Mutational study of a minibinder against a MobA-like NTP transferase domain

The binder covers a surface of a bacterial MobA-like NTP transferase domain-containing protein formed by a long loop near the N-terminus, a neighbouring short helix, and the C-terminal helix with its tail. This surface mixes leucines and prolines with charged side chains and exposed backbone. The 78-residue minibinder meets it with helices 1 and 3.

Target sequence: MEARPRVAGIVLAAGRSTRMGRPKQILPFRGRTVLECVVDNALTSGLHRVVVVLGHEAEAVMPLLGHRRVTTVVNPVYREGQSSSLKAGLGALTAETDAALFLLGDQPLVTPDTINLVIAAFADSPSPIVIPTFEGHRGNPVLFGRETFPRIEALSGDHGARGLFREYGDDIRSIDVQTPAIHFDLDTEEDYLRLLREFPAV

Starting binder sequence: SPAREVLDAYYEIYDALQKVADDPEKNRKALEENLKKVEKLEEKYKDNEFAQIILEHFDEFLRNLLANVDERARRRRR

All structures and outcomes here are model predictions, and experiments might show something different. Every mutation is in the binder, and each trial is made on and compared with the current lead, initially the starting design.

Trial 1. As a variant of the current lead, R4Y/L7H/D15Q is predicted to be a much weaker binder. On helix 1, R4 and D15 form salt bridges with target E189 and R22, while L7 rests against target E189 and Y192. The variant cannot be placed reliably, so its contacts are unknown. Removing both charge pairs while making a hydrophobic position polar may account for the loss.

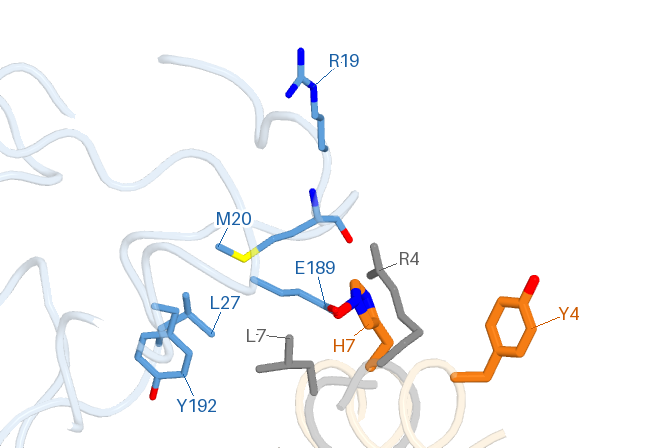
L7H and R4Y near target M20, E189 and Y192, with old side chains in gray, new ones in orange and target residues in blue. Throughout, dashed lines are the polar contacts of just the one model drawn; the text follows the consensus of the predictions, so the two can differ.

Trial 2. E49Q/E56R/E60D seems to hurt predicted binding badly. On helix 3, E49 and E56 only graze target R197 and A201, and their replacements make no lasting contact. The shorter D60 nearly loses the hold of E60 on target G31 and A201, and binder H57 loses target P200. These small changes hardly explain so large a drop, though the added positive charge may be unwelcome near the target's arginines.

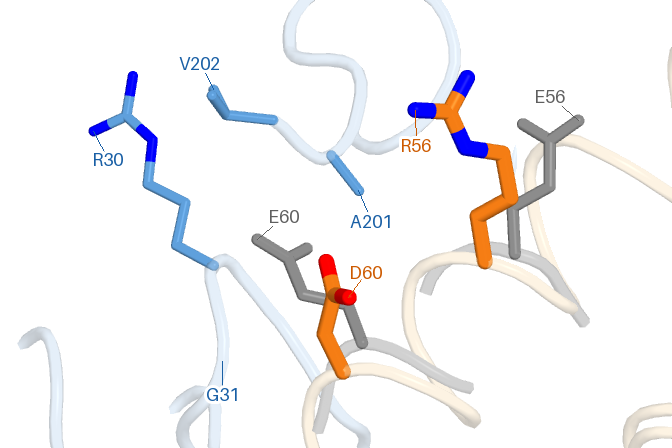
E60D and E56R with target R30, G31, A201 and V202.

Trial 3. With H57L, the binder is expected to bind far less tightly. H57, on helix 3, lies against target L196, P200 and A201 and hydrogen-bonds to the backbone of target F199 and A201. The variant has no dependable pose. A leucine side chain cannot form hydrogen bonds, which suggests that this site needs a polar partner for exposed backbone.

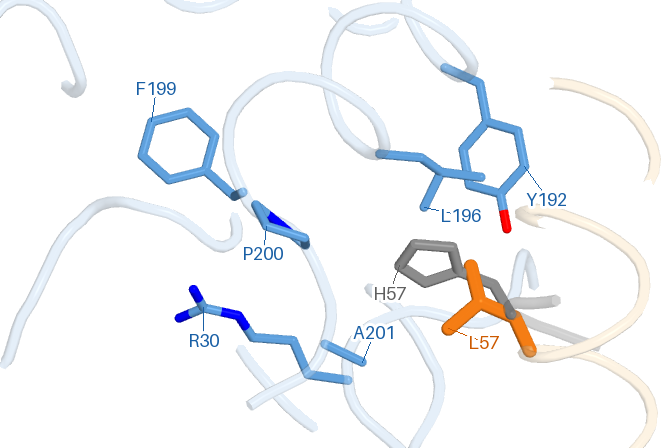
H57L with target L196, F199, P200 and A201.

Trial 4. Y10F/E60S/F61N makes a much weaker binder in the model. Y10, on helix 1, hydrogen-bonds to the backbone of target I26 and covers I26, L27 and P28. On helix 3, F61 covers target P28, R32 and T33, and E60 meets target G31 and A201. No reliable complex emerges, and the missing hydroxyl, the lost ring at 61 and the shortened side chain at 60 could each contribute.

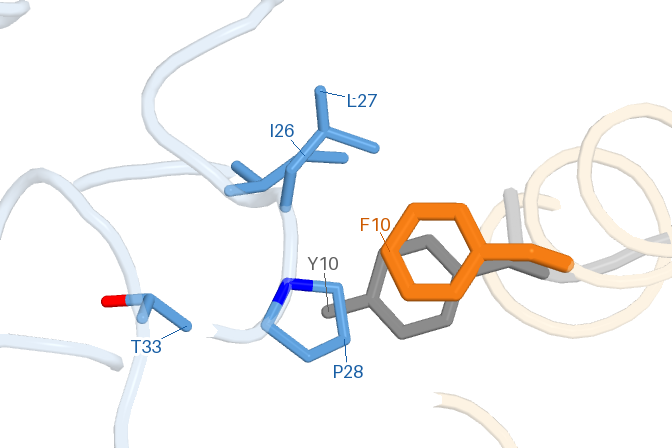
Y10F with target I26, L27, P28 and T33.

Trial 5. Y11R/F50L/I53L appears to damage predicted binding severely. Y11, on helix 1, sits against target R22, P23, I26 and L27 and hydrogen-bonds to the P23 backbone. On helix 3, F50 and I53 lie along the target's C-terminal helix around L193 and R197. The variant's placement is again uncertain. An arginine next to target R22 may be repelled, but the two leucines could also matter.

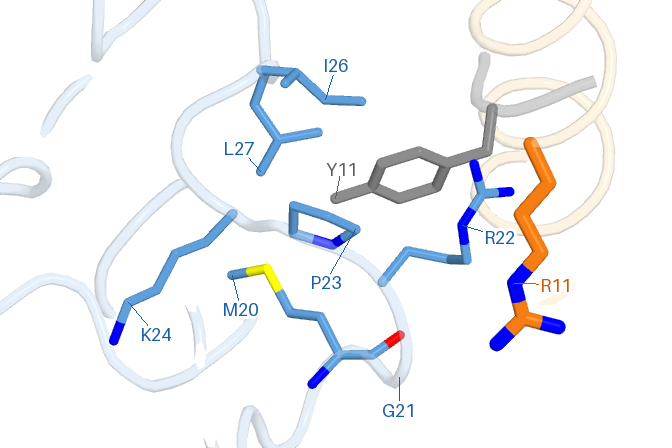
Y11R, with the variant laid onto the earlier design's pose, beside target R22, P23, I26 and L27.

Trial 6. With F61W, the binder is expected to bind more tightly. F61 touches target P28, R32 and T33, whereas W61 keeps only P28 and R32. The contacts therefore do not explain the gain, although a broad indole ring is generally a good partner for proline and arginine. This variant becomes the current lead.

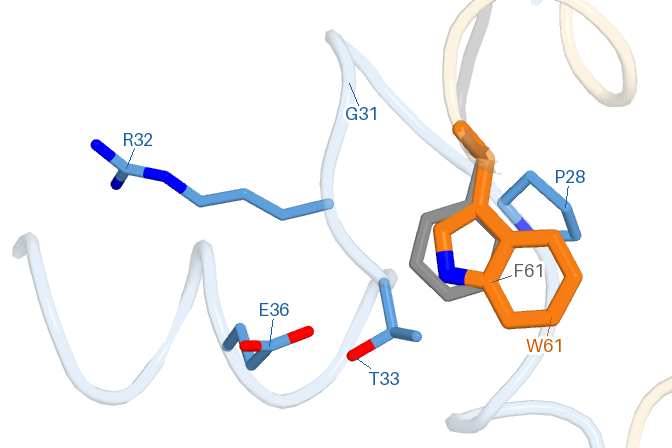
F61W with target P28, R32 and T33.

Trial 7. Built on the new lead, L7I/Q18M/F50D is predicted to be a stronger binder. I7 keeps target E189 but gives up target Y192, which binder I54 now reaches. On helix 1, Q18 only brushes target A60 and P63, while M18 settles against P63. D50 retains the contact of F50 with target L193 and forms a salt bridge with target R197. The charge pair and the methionine contact are both plausible benefits, but neither is tested alone. All three mutations join F61W in the current lead.

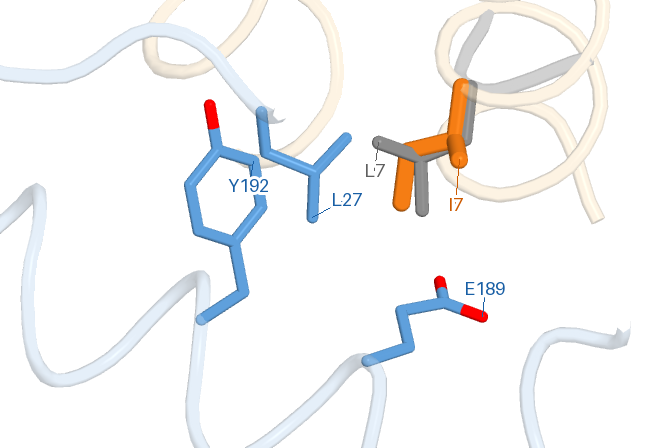
L7I with target L27, E189 and Y192.

Trial 8. Y11R/Y14S/I53Q seems to hurt predicted binding greatly. R11 keeps only faint contact with target M20 and R22. Y14, on helix 1, spans target I26, A60 and L64 and hydrogen-bonds to the A60 backbone, whereas S14 bonds to target R22. Q53 trades nonpolar contact with target L196 and R197 for a hydrogen bond to the R197 backbone. Binder Y10 also loses target I26, and M18 loses target P63. The new polar contacts apparently cannot replace the broad nonpolar ones.

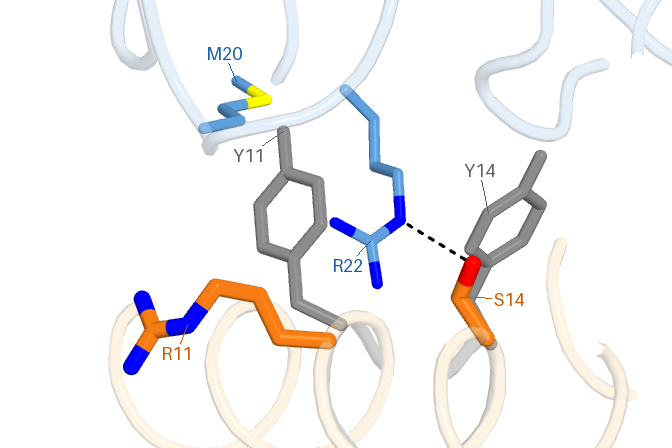
Y11R and Y14S, with the old binder laid onto the new pose, near target M20 and R22.

Trial 9. With Y11E/I54A/E60A, the binder is expected to bind less tightly. E11 touches only target R22 and lacks the tyrosine's backbone hydrogen bond. I54, on helix 3, fits against target Y192, L193 and L196, while A54 scarcely reaches L196. A60 likewise falls short of target G31 and A201, and binder W61 loses target P28. A few contacts appear, including a salt bridge from binder R4 to target E189, but the smaller side chains probably leave too much surface uncovered.

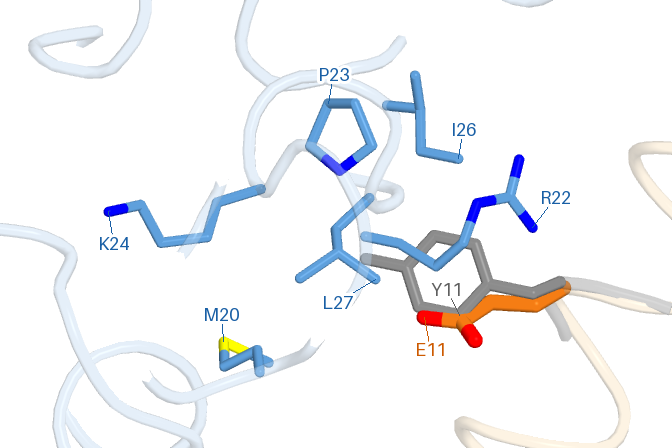
Y11E with target R22, P23, I26 and L27.

Trial 10. As a variant of the current lead, A3I/R4Y/E60Y is predicted to be about equally effective. At the start of helix 1, A3 and R4 only skim the target around E189. I3 stays marginal, while Y4 leans on target E189. Y60 adds target R30 and V202 to the contacts of E60, and binder H57 gains a hydrogen bond to the target R30 backbone. More contacts bring no clear gain, perhaps because they lie at the exposed rim. The lead is unchanged.

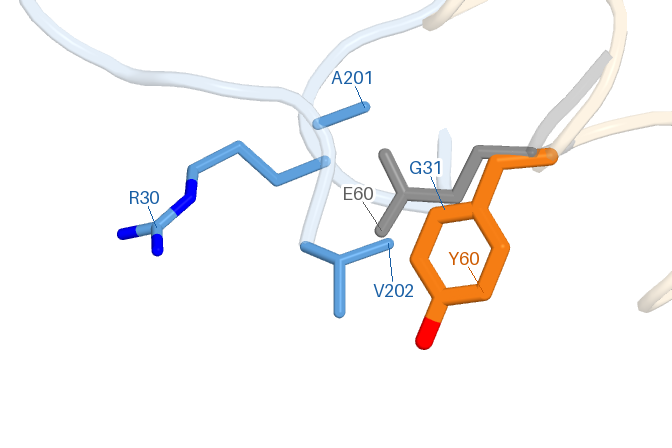
E60Y with target R30, G31, A201 and V202.

Trial 11. Y14L/M18L/F58G appears to weaken binding in the model. L14 keeps target I26 but loses target A60, L64 and the backbone hydrogen bond. L18 touches target E59 instead of P63, and G58, on helix 3, lacks the ring that covered target P28. Binder Y10 also slips from target I26 and L27, although H57 gains contacts along the same loop. The two removed rings may help seat their neighbours as well as touch the target.

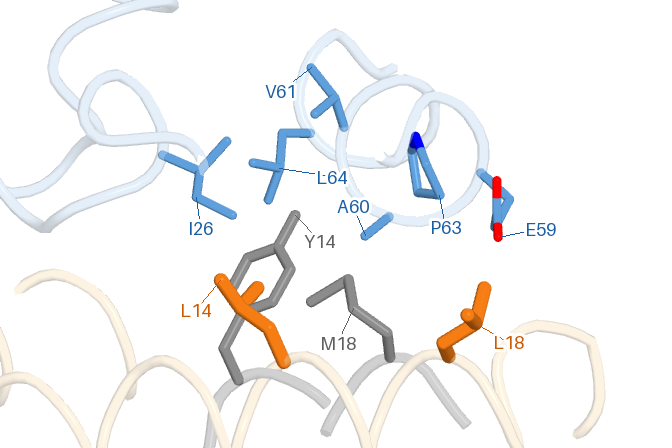
Y14L and M18L with target I26, E59, A60, P63 and L64.

Trial 12. With H57N, the binder is expected to bind about as tightly. N57 gives up the histidine's hydrogen bonds to the target's tail, but forms others with target Y192 and the P28 backbone while staying against target L196. Together with H57L, this suggests that the position needs hydrogen bonding but can choose among partners. The current lead keeps H57.

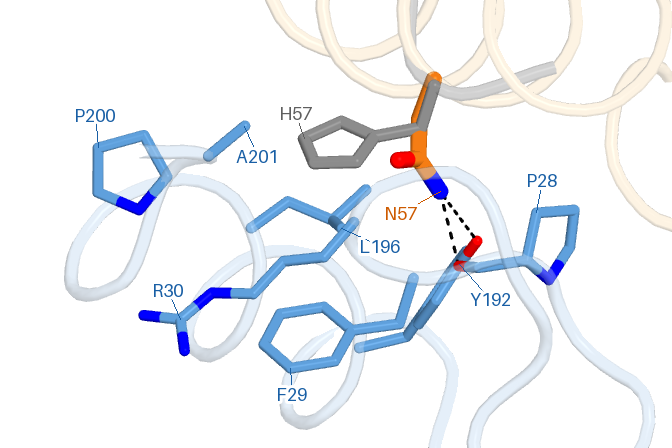
H57N with target P28, Y192, L196 and A201.

Trial 13. I7A/D50L/N64A is predicted to be a far weaker binder than the current lead. A7 touches target M20 instead of E189, and binder I54 loses target Y192. L50 still meets target L193 but cannot form the salt bridge with target R197. A64, on helix 3, loses the hydrogen bond from N64 to the target G31 backbone. Losing two polar anchors is a plausible cause, though the smaller residue at 7 may share responsibility.

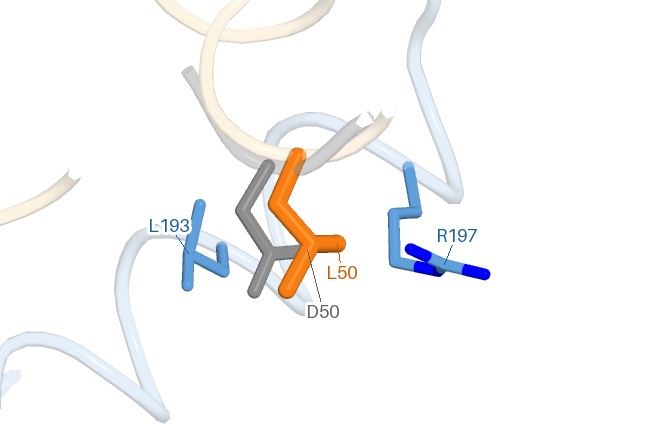
D50L with target L193 and R197.

Trial 14. W61F seems roughly neutral for predicted binding. F61 keeps target P28 and R32 and regains T33, while binder R4 forms a salt bridge with target E189. The advantage of tryptophan in trial 6 may thus depend on the rest of the sequence, or be less firm than it appeared. W61 stays in the current lead.

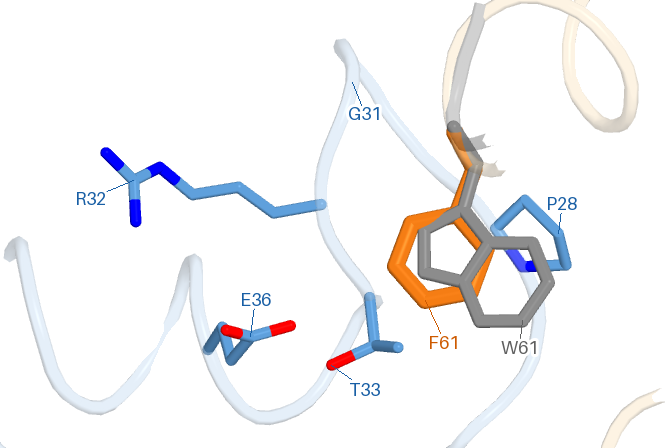
W61F with target P28, R32 and T33.

Trial 15. With I7V/Y11H/E56M, the binder is expected to bind less tightly. V7 leaves target E189 and only grazes target L27, and M56 is as peripheral as E56. H11 retains target R22 but loses P23, I26, L27 and the backbone hydrogen bond. Binder R4 again pairs with target E189, yet this does not compensate. Histidine may be too short to replace tyrosine here, although the mutation is not isolated.

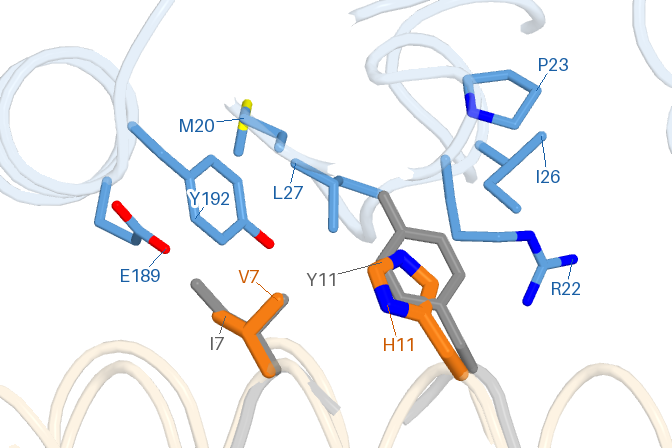
Y11H and I7V with target R22, P23, I26, L27 and E189.

The best design overall is the lead from trial 7, carrying L7I/Q18M/F50D/F61W. It is predicted to bind far better than the starting design, and its interface is modelled with confidence.

Final binder sequence: SPAREVIDAYYEIYDALMKVADDPEKNRKALEENLKKVEKLEEKYKDNEDAQIILEHFDEWLRNLLANVDERARRRRR

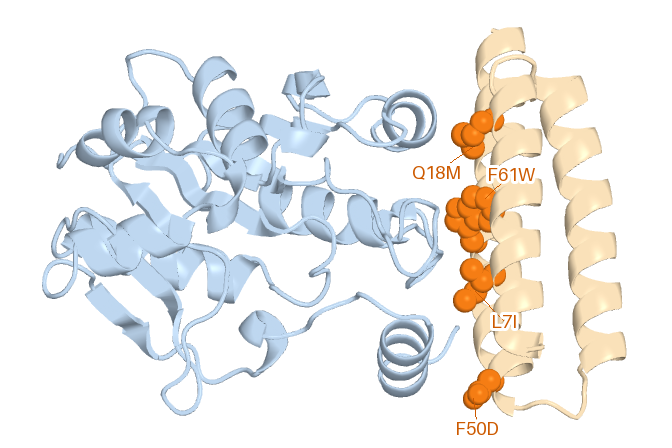
The whole final complex, with the target in pale blue, the binder in pale orange and side chains that differ from the start as orange spheres.

On helix 1, the predictions favor tyrosines at binder positions 10, 11 and 14, where rings cover the surface around target I26 and hydroxyls can reach exposed backbone. Every variant replacing one of them fares worse, though always alongside other mutations. The best design flanks them with I7 at target E189, D15 paired with target R22, and M18 at target P63.

On helix 3, the predictions favor isoleucines at 53 and 54 against target L196 and its neighbours, and aromatic rings at 58 and 61 over target P28, with tryptophan or phenylalanine serving at 61. Position 57 appears to need a hydrogen-bonding side chain such as histidine or asparagine. D50 opposite target R197 and N64 at the target G31 backbone are worth keeping, on evidence from combined mutations. The changes to avoid are leucine at 57, smaller or charged replacements for the tyrosines, and the removal of several polar anchors at once. Extra bulk at positions 3, 4 and 60 is tolerated in combination but brings no predicted gain.